The target is THEM4, an acyl-coenzyme A thioesterase, and the binder is a 71-residue miniprotein.

Target sequence: MENPFGFQVKPEIKNGGEFVYIECTPAEHLQGWANILHGGILSTLLDEAITYVGISTFNQPAVTAQLEVRFRNPAPTCVKLHVCAERIKVSKRLVEAKAAVTLGDGTLIATGTGKVMPVSESFAPKSP

Starting binder: SFPEELKEKNPKVKIVKDGDDIFLFVGDGFPWMDDEMVRFFYPSEKRSKSIPRKDPKYKEAIENFVEYRLQ

The predicted pose of the binder on its target:
């Protein structure tokens, strides 16, 4: 599946999904306003990081069932972004995670909280 | 409060509050804390650790993080 956003990032996953890092420099065409990154792109970055926390924790395919996003500051296009995520809670069928998008100067761009669930029973083993 | 005390001693610290979350930026590195945990992120180094907020040394850990980042 090709990524229509023009960025192809491989997340860095630590401690079995406890931490996930994504680094990317979104291209100019991903702007919503003159050189300001579209909010949908920020939401996608948060979702990617949170989903990988879940995938790595379950060690199987998983989907984000709920994502809550707060936009704090505009992000320019063509600037490197850091996406950092942490696993908050683990249960048999649910992982909760938080994530943040920041600039290299410490500007907080956006935050997200999400709930990730394993893919249906027919495709994946379940914990009791 | 501890975040404000920290900034008073270290003016380069930037405090950002986002709901129940508090970020204490020192350049691109930051403690990210809530009422449960303190998470220490070093994004450019792809490194992190966390400790419980109830850890009696959590303030010391944050001060050490800031000191390391300001070297």
């Amino acid at each position: 599946m090709e990524n229509p956003f023009g960025f192809q990032v491989k997340p860095e996953i630590k401690n079995g999904g406890e931490f996930v890092y994504i680094e990317c420099t979104p291209a100019e065409h991903l702007q919503g306003w003159a050189n300001i990154l579209h909010g949908g792109i920020l939401s996608t970055l948060l979702d990617e990081a949170i989903t990988y926390v879940g995938i790595s924790t379950f060690n199987q395919p998983a989907v984000t069932a709920q994502l809550e996003v707060r936009f704090r500051n505009p992000a320019p296009t063509c600037v490197k972004l850091h996406v950092c995520a942490e696993r908050i809670k683990v249960s048999k069928r649910l992982v909760e995670a938080k994530a943040a998008v920041t600039l290299g100067d410490g500007t907080l761009i956006a935050t997200g909280t999400g709930k990730v669930m394993p893919v249906s029973e027919s495709f994946a083993p379940k914990s009791p | 409060s501890f975040p404000e005390e920290l900034k008073e001693k270290n003016p380069k610290v930037k405090i950002v509050k986002d709901g129940d979350d508090i970020f204490l930026f020192v350049g691109d590195g930051f403690p990210w804390m809530d009422d449960e945990m303190v998470r220490f992120f070093y994004p450019s180094e792809k490194r992190s650790k966390s400790i419980p907020r109830k850890d009696p040394k959590y303030k010391e850990a944050i001060e050490n993080f800031v000191e390391y980042r300001l070297q």

The site spans a face of the target's β-strands and nearby loops. Tyr21, Cys84, Ala100 and Leu108 offer nonpolar surface, bordered by charged residues such as Glu23, Arg70, Arg72, Glu86 and Lys98. All structures and binding changes here come from a computer model that scores predicted interfaces, and none is measured.

Each round applies swaps to the working design, the best binder up to that point.

## Round 1

What does S44Y do in a binder loop?

Result: It is predicted to impair binding. Ser44 only grazes target His82, and the tyrosine variant cannot be placed reliably. The ring may be awkward to fit here.

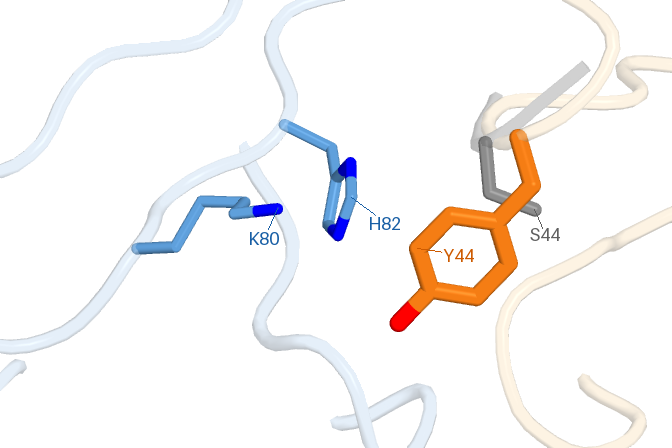
S44Y near target Lys80 and His82, with the old side chain gray, the new one orange and target residues blue. Here and below, any dashes link polar atoms that lie close in one sampled model; the discussion ignores those that don't recur across predictions.

## Round 2

How do D18N, P43L and Y58A fare together?

Result: The variant is a poorer predicted binder, with an uncertain pose. Binder Asp18 forms salt bridges with target Arg70 and Arg72, which neutral asparagine cannot do. That is a plausible cause, although Pro43, which rests against target His82 and Cys84, and the noncontacting Tyr58 also change.

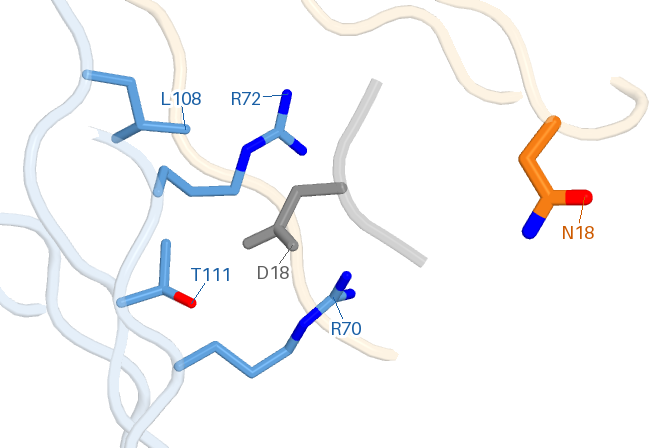
D18N, overlaid on the earlier pose, with target Arg70, Arg72 and Thr111.

## Round 3

What follows from D21M, S48T and S50D?

Result: Affinity is expected to fall, and no dependable complex emerges. Methionine cannot keep binder Asp21's salt bridge to target Lys98. Threonine adds a branch where Ser48 hydrogen-bonds to target Tyr21, and Asp50 may put negative charge near target Glu86. Any of these could contribute.

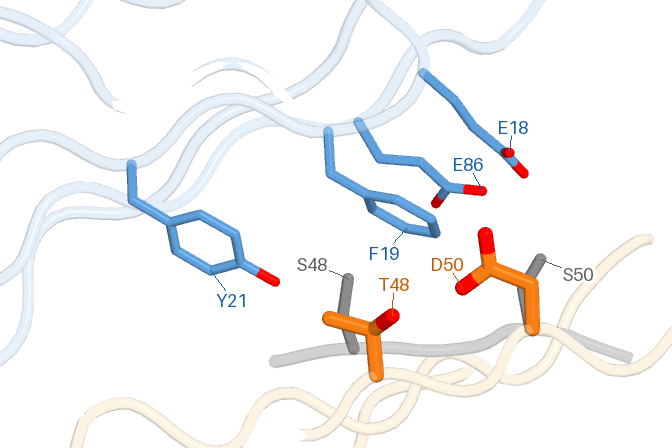
S48T and S50D, overlaid on the earlier pose, with target Phe19, Tyr21 and Glu86.

## Round 4

How does the binder respond to K17H, D18Y and R47L?

Result: It is inferior by the score, and its placement is unresolved. Binder Lys17 and Arg47 bond to target Arg72 and Tyr21 through backbone atoms, which other residues could supply. Losing Asp18's charge therefore seems the likelier problem.

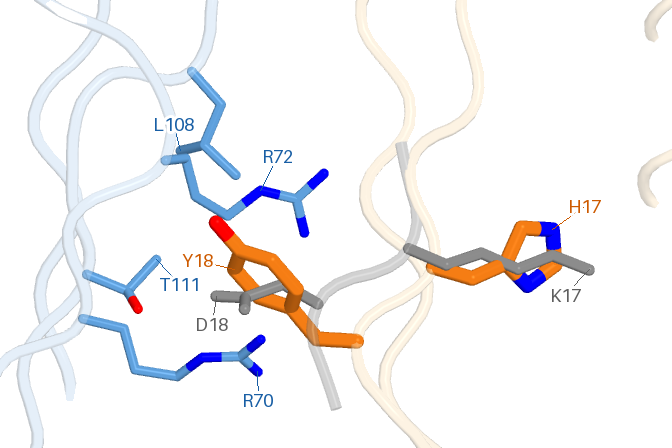
D18Y and K17H, overlaid on the earlier pose, with target Arg70, Arg72 and Thr111.

## Round 5

What happens with D28R and K46R?

Result: The pair is predicted to impair binding and leaves the pose in doubt. Binder Lys46 lies along target Tyr21 and pairs with Glu23. Arginine keeps the charge, but its broader tip may fit less well. Alternatively, the charge reversal at Asp28, beside target Gly104, may be responsible.

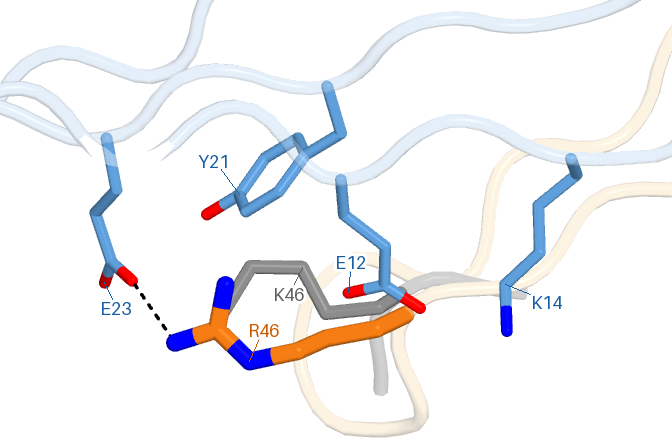
K46R with target Glu12, Tyr21 and Glu23.

## Round 6

What is the effect of F30L with P43H?

Result: These swaps are expected to reduce affinity, and the model finds no trustworthy arrangement. Leucine offers less surface than binder Phe30 to target Thr102, while histidine brings a polar ring to Pro43's spot by target His82 and Cys84. Their effects cannot be separated.

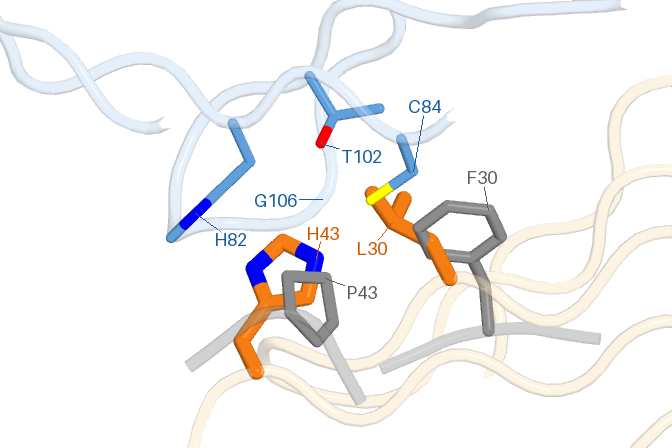
P43H and F30L, overlaid on the earlier pose, with target His82, Cys84 and Thr102.

## Round 7

Where do D18Y, R47Y and S48V lead?

Result: They give a poorer predicted binder that cannot be positioned with certainty. Binder Asp18 again loses its charge, and valine removes Ser48's hydroxyl and may crowd target Tyr21. Tyrosine's part at position 47 is unclear.

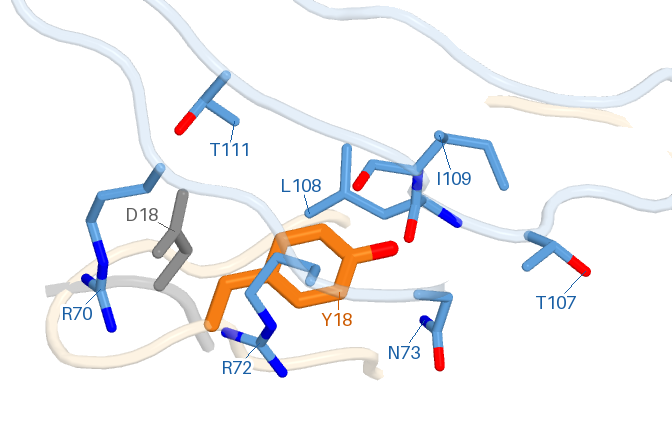
D18Y, overlaid on the earlier pose, with target Arg70, Arg72 and Thr111.

## Round 8

How do P31V, P43L and S48G perform?

Result: They are predicted to improve binding greatly, and this variant becomes the working design. Binder Leu43 keeps proline's contact with target His82 and trades Cys84 for Tyr21, whose ring suits a nonpolar partner. Gly48 retains the backbone hydrogen bond to Tyr21 but gives up serine's side-chain bond and the contact with Phe19. Elsewhere, binder Asp28 leaves target Gly104.

Val31 makes no lasting target contact, though replacing proline may steady its strand. No single swap can take the credit, and P43L also appears in round 2 with the opposite outcome.

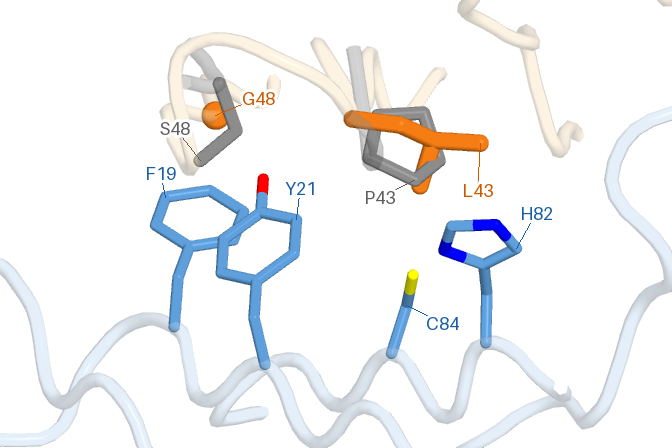
P43L and S48G with target Phe19, Tyr21, His82 and Cys84.

## Round 9

What does F41R do on its own?

Result: It is expected to reduce affinity sharply, and the pose becomes unreliable. Binder Phe41 covers target Phe19, Tyr21, Cys84, Ala85 and Glu86. Despite that nearby acid, the patch is mostly nonpolar and probably suits a flat hydrophobic ring better than a flexible, charged chain.

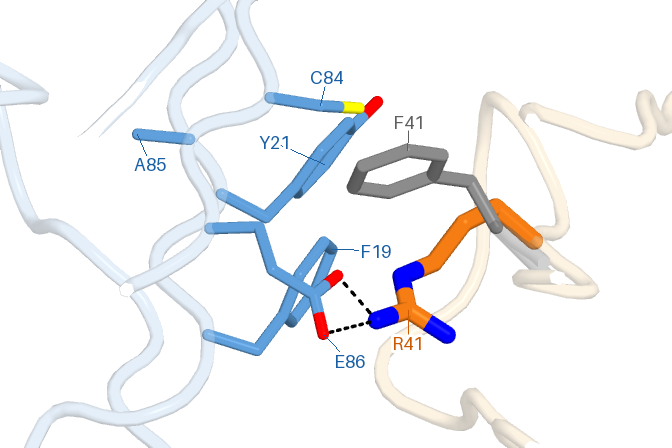
F41R with target Phe19, Tyr21, Cys84, Ala85 and Glu86.

## Round 10

What comes of F25E, W32N and F41Y?

Result: The variant is far inferior by the score, with no settled pose. Binder Phe25 lies against target Thr102, Gly106 and Leu108, and Trp32 against Lys98, Ala99 and Ala100. Smaller, polar replacements probably sacrifice much of that packing. The hydroxyl added at position 41 cannot be judged separately.

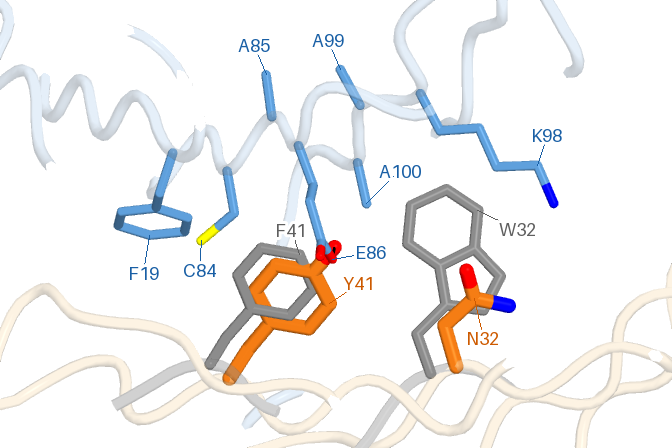
F41Y and W32N with target Phe19, Cys84, Lys98 and Ala100.

## Round 11

What do M33I and S44K bring?

Result: They are expected to enhance affinity, and both are carried forward. Neither position holds a steady target contact before or after, so contacts do not explain the gain. Isoleucine may favor its strand. Lysine is at least tolerated at position 44, which suggests round 1 reflects something about tyrosine rather than a need for serine.

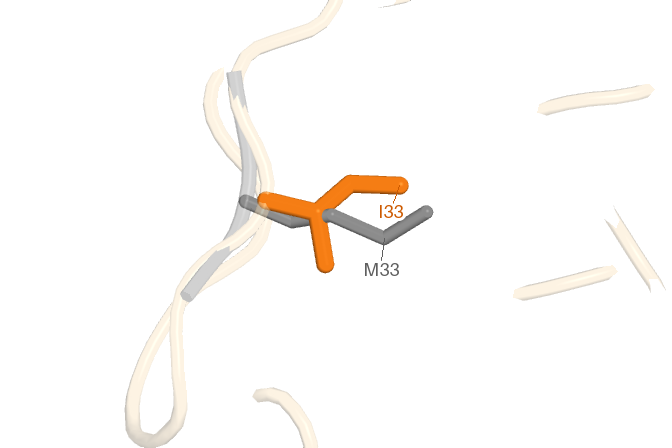
M33I, with no target residue close enough to draw.

## Round 12

How does D18T combine with K46A?

Result: The combination is a much poorer predicted binder. Binder Thr18 hydrogen-bonds to target Arg72 but lacks aspartate's salt bridges and its bond to Thr111. Ala46 still touches target Tyr21 but cannot reach Glu12 or Glu23. Charge pairing is lost in separate parts of the interface, which likely explains the drop.

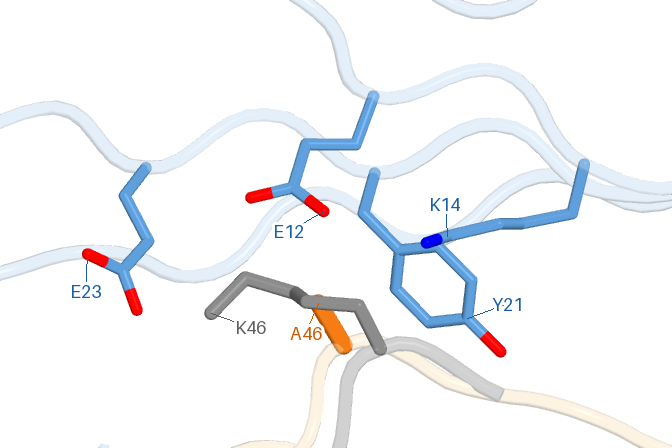
K46A with target Glu12, Tyr21 and Glu23.

## Round 13

What changes with K17Q, R39L and K46E?

Result: The set is predicted to impair binding severely. Binder Gln17 keeps the backbone bond to target Arg72. Leu39 touches target Glu86, Ile88 and Lys98, relieving arginine's like-charge encounter with Lys98 but losing its salt bridge to Glu86. Glu46 loses the bridge to target Glu23 and sits near Glu12, where it is probably repelled.

Binder Asp21 also loses its bridge to target Lys98, and Asp18 its bond to Thr111. New contacts, including a backbone bond from binder Lys49 to target Glu86, apparently do not compensate.

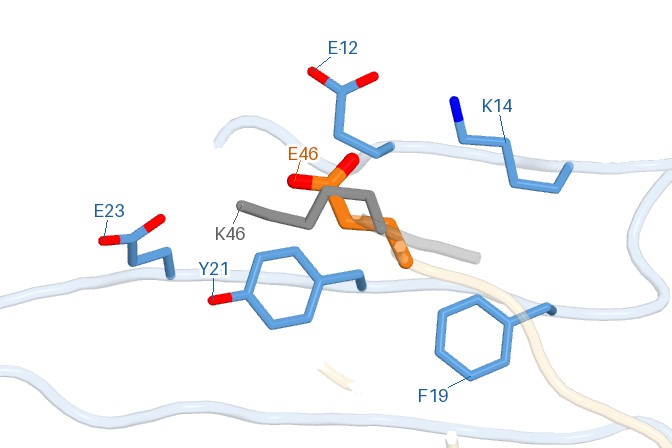
K46E with target Glu12, Tyr21 and Glu23.

## Round 14

What about K17Q paired with F25Q?

Result: Expected affinity drops steeply. Binder Gln25 touches target Gly106 and Thr107 but loses phenylalanine's contacts with Thr102 and Leu108, suggesting that this spot prefers a hydrophobic ring. Gln17 now only brushes target Arg72, so it may share the blame. Binder Val16 and Leu43 lose packing too, although Lys46 gains a salt bridge to target Glu12.

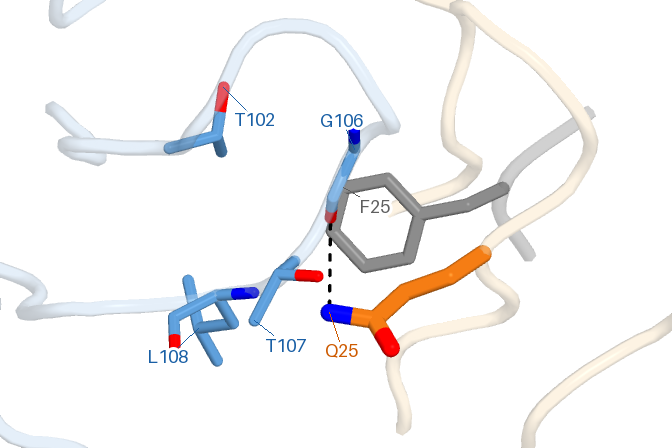
F25Q with target Thr102, Gly106, Thr107 and Leu108.

## Round 15

What does R69Q do in the binder's second helix?

Result: It gives a better predicted binder and joins the working design. Neither arginine nor glutamine has a persistent target contact here. Any benefit is presumably indirect, perhaps through overall charge or the helix itself.

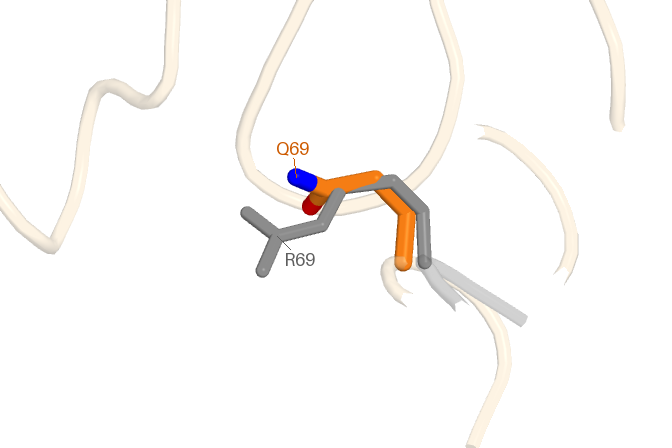
R69Q, with no target residue close enough to draw.

## Round 16

How do K17Q, D18I and K46P turn out?

Result: They are far inferior by the score, and the binder's position is uncertain. Isoleucine cannot replace Asp18's pairing with the target arginines. Proline removes Lys46's charge and may distort its strand. Glutamine's contribution at position 17 remains unknown.

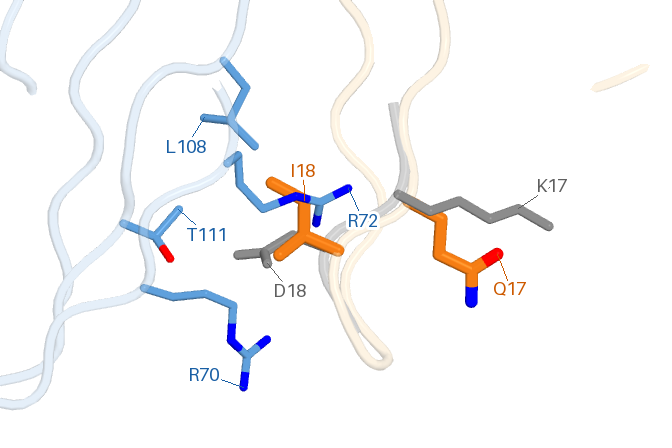
D18I and K17Q, overlaid on the earlier pose, with target Arg70, Arg72 and Thr111.

## The final design

The best design is that of round 15, carrying P31V, M33I, P43L, S44K, S48G and R69Q. It has a confidently modelled interface and is a far better predicted binder than the start.

Final binder: SFPEELKEKNPKVKIVKDGDDIFLFVGDGFVWIDDEMVRFFYLKEKRGKSIPRKDPKYKEAIENFVEYQLQ

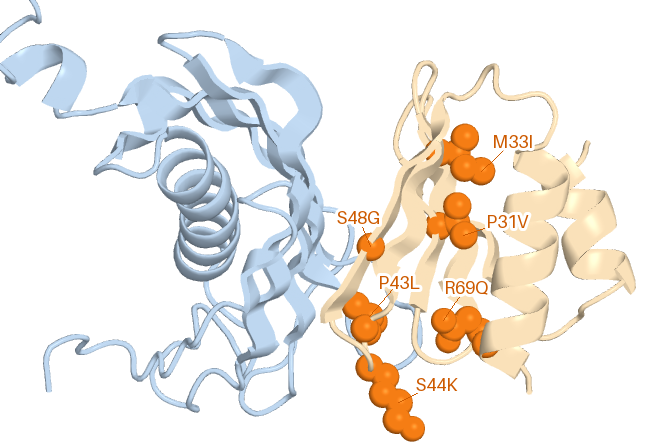
The whole final complex, with the target pale blue, the binder pale orange and side chains that differ from the start as orange spheres.

## What this target wants

The predictions favor a hydrophobic center flanked by complementary charges. Binder Phe41, over target Phe19, Tyr21 and Cys84, has the most direct support. Phe23, Phe25, Phe30 and Trp32 extend the aromatic cover across target Ala100, Thr102 and Leu108, although Phe23 is never varied. Near target Tyr21, the favored combination includes leucine at binder position 43 and glycine at 48.

Around that center, the model prefers binder Asp18 facing target Arg70 and Arg72, and Lys46 facing Glu23. Every variant altering either falls behind, though always with other swaps present. Binder Asp21 and Asp34 pair with target Lys98, and Arg39 with Glu86, while positions 17 and 47 supply backbone hydrogen bonds.

The predictions argue against replacing the aromatic rings with charged or small polar groups, removing or reversing the paired charges, and placing tyrosine at position 44. They also favor some swaps that make no steady target contact, so the rest of the binder deserves attention too.